Scientist: The target is the Gll1955 protein from Gloeobacter, possibly just one domain of it, and the binder has 76 residues.

Target: MNAPPYSLAAKELANAEALQELIISLLVESLEEEQIDPEDIDLRQPLGSYGLSSVQALVLLGKLEKQVGFALSPTVLWNYPTIQALAGWLVEEIEAAAHRQEI

Starting binder: SAVAARVAMLKSDIIDVKSDIARLKRMLKKAKKRGASKAEIEYIQSLISSLKIVLPNLKKNLPEAKAAYKRELAAQ

Co-folded model of the target and the binder:
Amino acid sequence: MNAPPYSLAAKELANAEALQELIISLLVESLEEEQIDPEDIDLRQPLGSYGLSSVQALVLLGKLEKQVGFALSPTVLWNYPTIQALAGWLVEEIEAAAHRQEI
Amino acid sequence: SAVAARVAMLKSDIIDVKSDIARLKRMLKKAKKRGASKAEIEYIQSLISSLKIVLPNLKKNLPEAKAAYKRELAAQ
């Protein structure tokens, strides 16, 4: 609550489960009219199968960028289209960013 | 199979991205005629630019996915 967002967010987001929960919350927000129960979301099902349009995917990606604190390629959600794949990739990217600061 | 599903998803994604680019271009023309703010026009342009980056990535990935599917069939 009192730490800078970058330091606290990076530490908390270097965890696949935490990233999965974040991505789930962003997906539910993006599809607000669908009233999707977060517990019904399948981590292995493509995000597009929930009816997420290409524009909605880009909006979700922008929100994700703000949470993780670094720029993400617009291709990311198409290259890692499931919550499980995206979270796994993000853990590695956050860890790589953290290690660059330790040189 | 997971490989066949990936090929189908890439084909669908290419169609969807092309459709959204066309739709956004129509939205941009309407916004300019309506006298929309600079911020709104730039936002629509940024979405188009992003999808124009996504599309060639998908088109590159599709033949790779098809080759993987062909290898899966040959292994059966």

Where is the site?

Colleague: It spans the target's helical residues Ser54, Val55, Leu58, Val59, Trp78 and Asn79, and its loop residues Pro46, Ser53, Pro74, Thr75 and Pro81. Every structure and binding outcome here is computed, not measured.

Scientist: The starting binder is our template, the design to beat. What happens with Met9 to Phe in its first helix and Leu51 to Ile in its second?

Colleague: The pair is predicted to diminish binding. Phe9 keeps the target's Pro46 but trades Pro81 for Ser49. Leu51 lies against the target's Ser54, Leu58 and Trp78, whereas Ile51, branching nearer its backbone, reaches only Leu58. A new hydrogen bond from binder Asn57 to target Asn79 apparently fails to compensate, and the template stays.

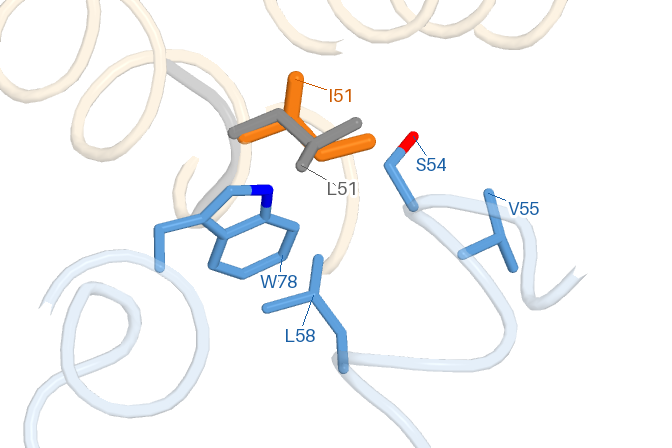
Binder Leu51 to Ile, with the old side chain gray, the new one orange, and target Ser54, Val55, Leu58 and Trp78 blue. Only one of the repeated predictions is pictured each time, with dashes for its possible hydrogen bonds; some don't hold up in repeat predictions, and the text doesn't count them.

Scientist: What about Met9 to Ile with Ile53 to Phe?

Colleague: That variant is predicted to diminish binding sharply. In the template, Met9 rests on the target's Pro46 and Pro81, and Ile53 on its Pro74. The variant has no reliable placement to compare. Both replacements are nonpolar, so shape may be the difficulty.

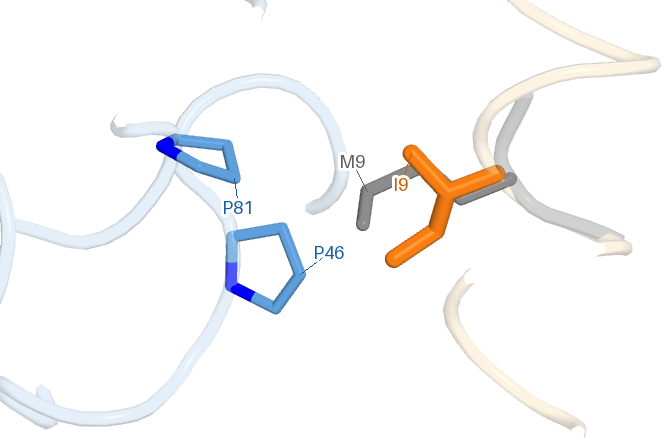
Met9 to Ile, overlaid on the template's pose near target Pro46 and Pro81.

Scientist: And Ser50 to Val with Asn57 to Ser, both in the second helix?

Colleague: Together they are predicted to diminish binding greatly. Val50 meets the target's Leu58 and Pro74 just as serine does. Asn57 sits against target Thr75, while the shorter Ser57 only grazes Thr75 and Asn79. That loosening may matter, though either change could be responsible. Binder Asp20 gains a hydrogen bond to the target's Val55 backbone, without rescuing the variant.

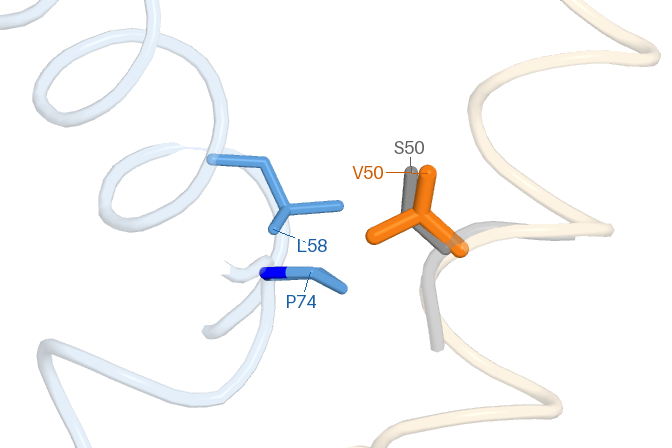
Ser50 to Val beside target Leu58 and Pro74.

Scientist: How does Asp13 to Ser fare, in the first helix?

Colleague: It is predicted to boost binding, and becomes the template. Asp13 presses against the target's Trp78, which Ser13 merely brushes. Removing a charge from beside that largely nonpolar ring plausibly helps. Elsewhere, binder Asp20 gains the hydrogen bond to the Val55 backbone, while Met9 loses touch with Pro46.

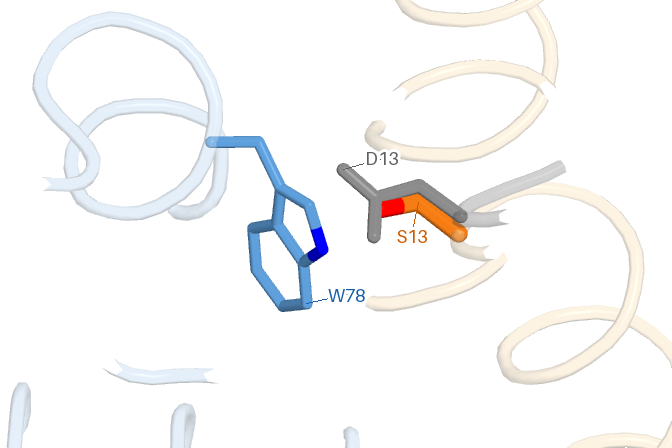
Asp13 to Ser beside target Trp78.

Scientist: With Ser13 in place, what do the binder's Leu47 to Ser and Leu58 to Arg do?

Colleague: They are predicted to diminish binding severely. In the template's second helix, Leu47 covers the target's Leu58, and the binder's own Leu58 lies on Trp78. The variant's position is uncertain, but a small polar group and a charged one are probably poor substitutes at these hydrophobic contacts.

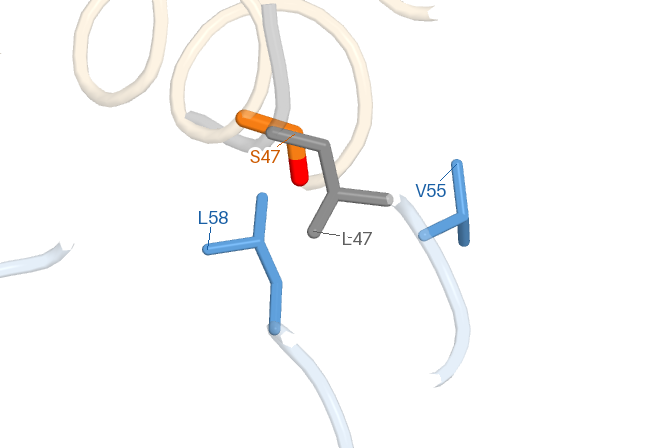
Leu47 to Ser, overlaid on the template's pose near target Val55 and Leu58.

Scientist: Suppose binder Leu51 goes to Phe and Leu58 to His?

Colleague: This pair is predicted to diminish binding by a wide margin, and no dependable arrangement emerges. The template's Leu51 fits against target Ser54 and Leu58, and its Leu58 against Trp78. Flat, rigid rings may not fit where those leucines do.

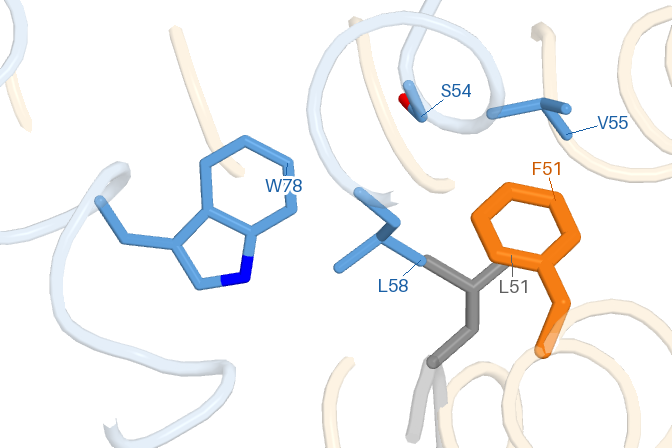
Leu51 to Phe among target Ser54, Val55, Leu58 and Trp78.

Scientist: What does Met9 to Arg do alone?

Colleague: By itself, it is predicted to diminish binding strongly. The template's Met9 contacts target Pro81. Arg9 contacts Pro46 instead, and binder Asp20 loses its bond to the Val55 backbone. Methionine's flexible, uncharged chain seems better suited to these proline rings.

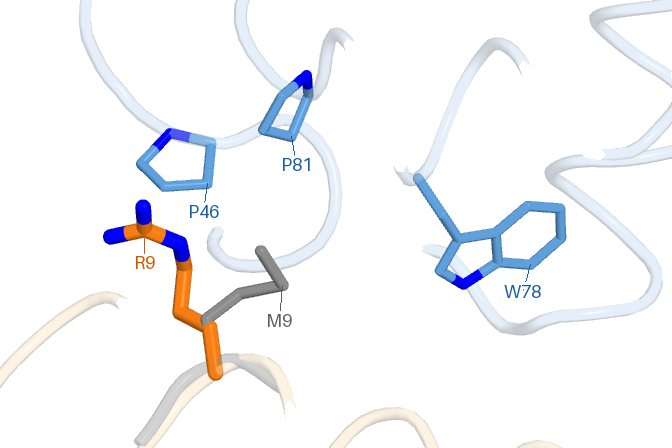
Met9 to Arg near target Pro46, Trp78 and Pro81.

Scientist: How about the binder's Leu47 to Ala with Leu58 to Thr?

Colleague: Those changes are predicted to diminish binding steeply, leaving the binder's location unresolved. Both shorten a side chain, so they may fall short of the target's Leu58 and Trp78, which the leucines reach.

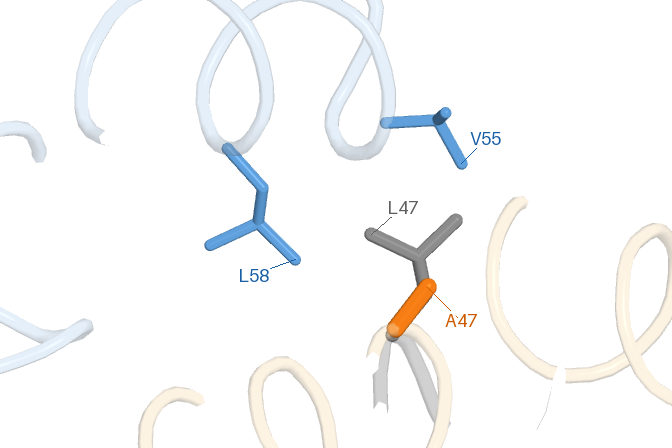
Leu47 to Ala, overlaid on the template's pose near target Val55 and Leu58.

Scientist: And Leu47 to Met with Leu58 to Arg?

Colleague: That combination too is predicted to diminish binding heavily, with no trustworthy pose. Methionine could in principle preserve a hydrophobic contact with target Leu58. Suspicion therefore falls on the arginine replacing Trp78's leucine partner, though that change isn't isolated.

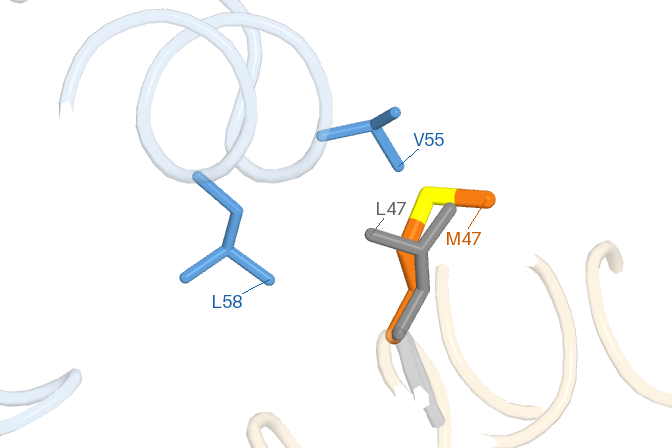
Leu47 to Met, overlaid on the template's pose near target Val55 and Leu58.

Scientist: What of Leu24 to Arg, in the binder's first helix, with Leu58 to Pro?

Colleague: The two are predicted to diminish binding drastically. These leucines cover the target's Val55 and Trp78 respectively, and the variant's contacts can't be established. Arginine would bring charge to a nonpolar spot, and proline, lacking a backbone amide hydrogen, could disrupt the second helix.

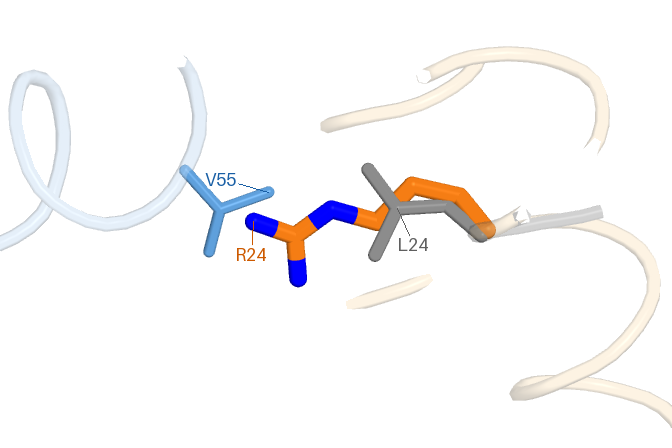
Leu24 to Arg, overlaid on the template's pose near target Val55.

Scientist: What happens with Asp20 to Asn and Leu51 to Met?

Colleague: This variant is predicted to diminish binding greatly, and has no convincing placement. The template's Asp20 accepts hydrogen bonds from the backbone of target Ser54 and Val55. Asparagine loses the charge and swaps an accepting oxygen for a donor group, which may spoil that arrangement. Methionine could also disturb Leu51's fit against target Ser54 and Leu58.

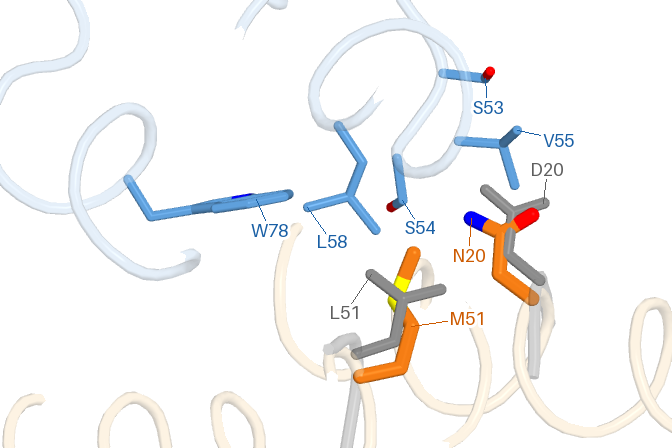
Asp20 to Asn and Leu51 to Met, overlaid on the template's pose near target Ser53, Ser54, Val55, Leu58 and Trp78.

Scientist: And Asp20 to Leu alone?

Colleague: That single change is predicted to diminish binding sharply, again leaving the pose uncertain. Leucine's side chain cannot hydrogen bond to the Ser54 and Val55 backbone. Taken with the asparagine variant, this suggests that the carboxylate anchors the binder.

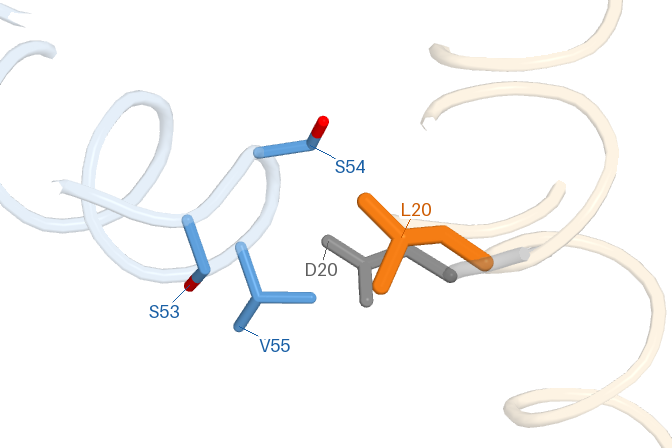
Asp20 to Leu, overlaid on the template's pose near target Ser53, Ser54 and Val55.

Scientist: What if the binder's Val54 and Leu58 both become Tyr?

Colleague: The tyrosines are predicted to diminish binding severely. In the template's second helix, Val54 nestles against target Pro74, Thr75 and Trp78, and Leu58 also meets Trp78. Two bulky rings may overcrowd that patch, though the variant's geometry is too uncertain to tell.

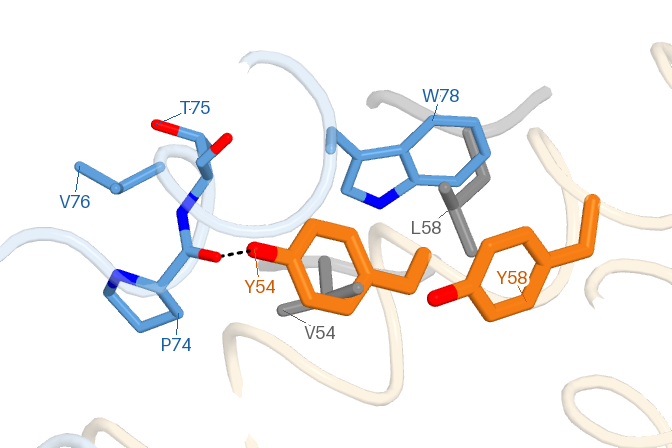
Val54 to Tyr and Leu58 to Tyr near target Pro74, Thr75, Val76 and Trp78.

Scientist: How does Val17 to Asn turn out, in the first helix?

Colleague: It is predicted to diminish binding by a large amount. Val17 leans on the target's Trp78, whereas Asn17 hydrogen bonds to its Ser54 instead. The new bond probably cannot repay the lost nonpolar contact and the cost of shielding an amide from water.

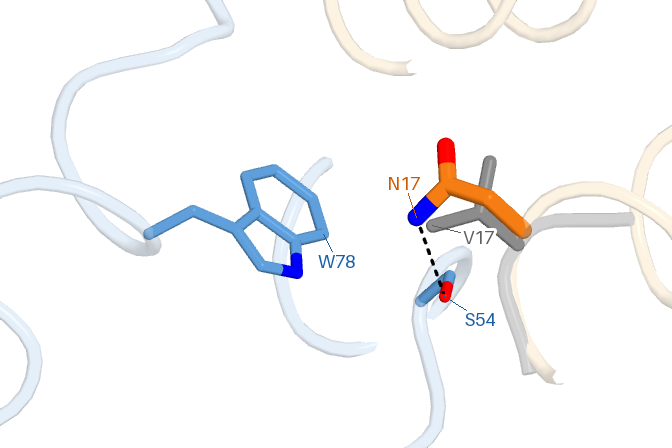
Val17 to Asn near target Ser54 and Trp78.

Scientist: What about Ser13 to Gly with Arg23 to Gln?

Colleague: These are predicted to diminish binding. In the first helix, Ser13 skims target Trp78 and Arg23 skims Val55, and neither replacement keeps a lasting contact. Asp20 also loses its bond to the Val55 backbone, and Leu24 its contact with that residue. Glycine may loosen the helix, although glutamine's share is unknown.

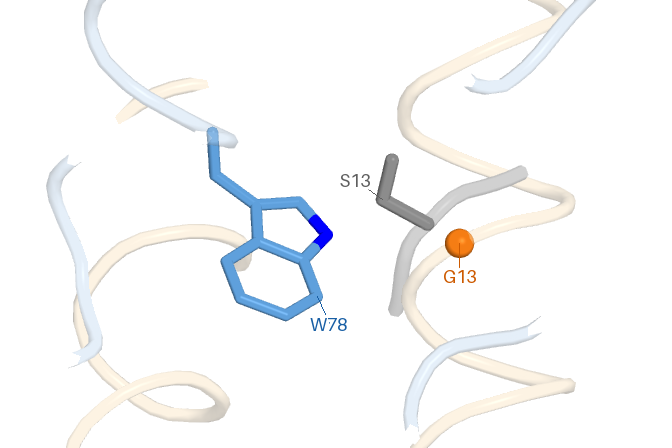
Ser13 to Gly beside target Trp78.

Scientist: And Leu10 to Ile with Arg23 to Met, in the same helix?

Colleague: The pair is predicted to boost binding, and becomes the template. Neither residue at position 10 holds a steady target contact, and Met23 only brushes Val55, as arginine does. Binder Met9 does regain target Pro46. A nonpolar neighbor may suit Val55, but the contacts explain little, and neither change can take sole credit.

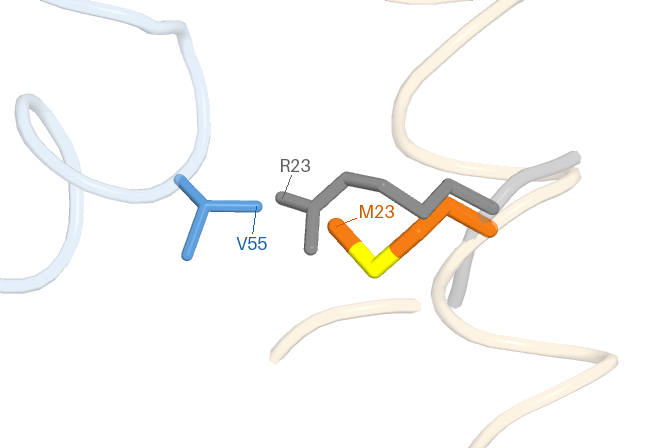
Arg23 to Met beside target Val55.

Scientist: Which design comes out best overall?

Colleague: That template, carrying Leu10 to Ile, Asp13 to Ser and Arg23 to Met. Its interface is confidently modelled, and the changes together are predicted to boost binding greatly over the start.

Final binder: SAVAARVAMIKSSIIDVKSDIAMLKRMLKKAKKRGASKAEIEYIQSLISSLKIVLPNLKKNLPEAKAAYKRELAAQ

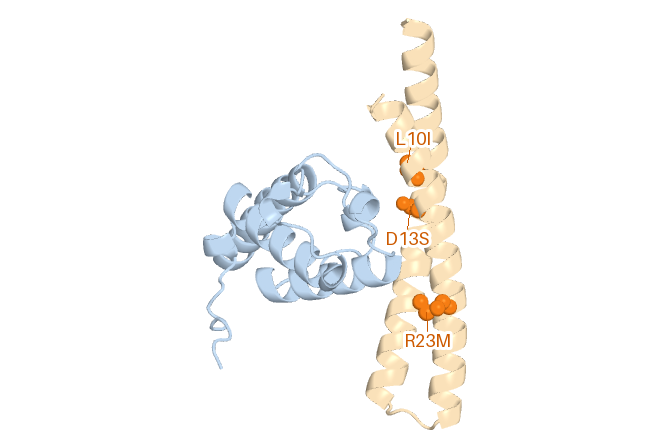
The whole final complex, with the target pale blue, the binder pale orange, and side chains that differ from the start as orange spheres.

Scientist: So what does this target want from a binder?

Colleague: The predictions favor aspartate at binder position 20, hydrogen bonding to the target's Ser54 and Val55 backbone, surrounded by moderately sized hydrophobic side chains. Binder Met9 meets Pro46 and Pro81, Leu24 covers Val55, Leu47 and Leu51 cover target Leu58, Ile53 and Val54 meet Pro74, and Val54 and binder Leu58 lie on Trp78. At the edges, binder Ser50 meets target Leu58 and Pro74, Asn57 meets Thr75, and Asn61 hydrogen bonds to Asn79.

They also favor serine over aspartate at binder position 13, valine over asparagine at 17, and Ile10 with Met23. They argue against losing the carboxylate at 20 or putting arginine at 9. Shortening, charging or adding rings to the hydrophobic contacts also looks unfavorable, although that evidence, including everything about binder Leu58, comes mostly from paired changes.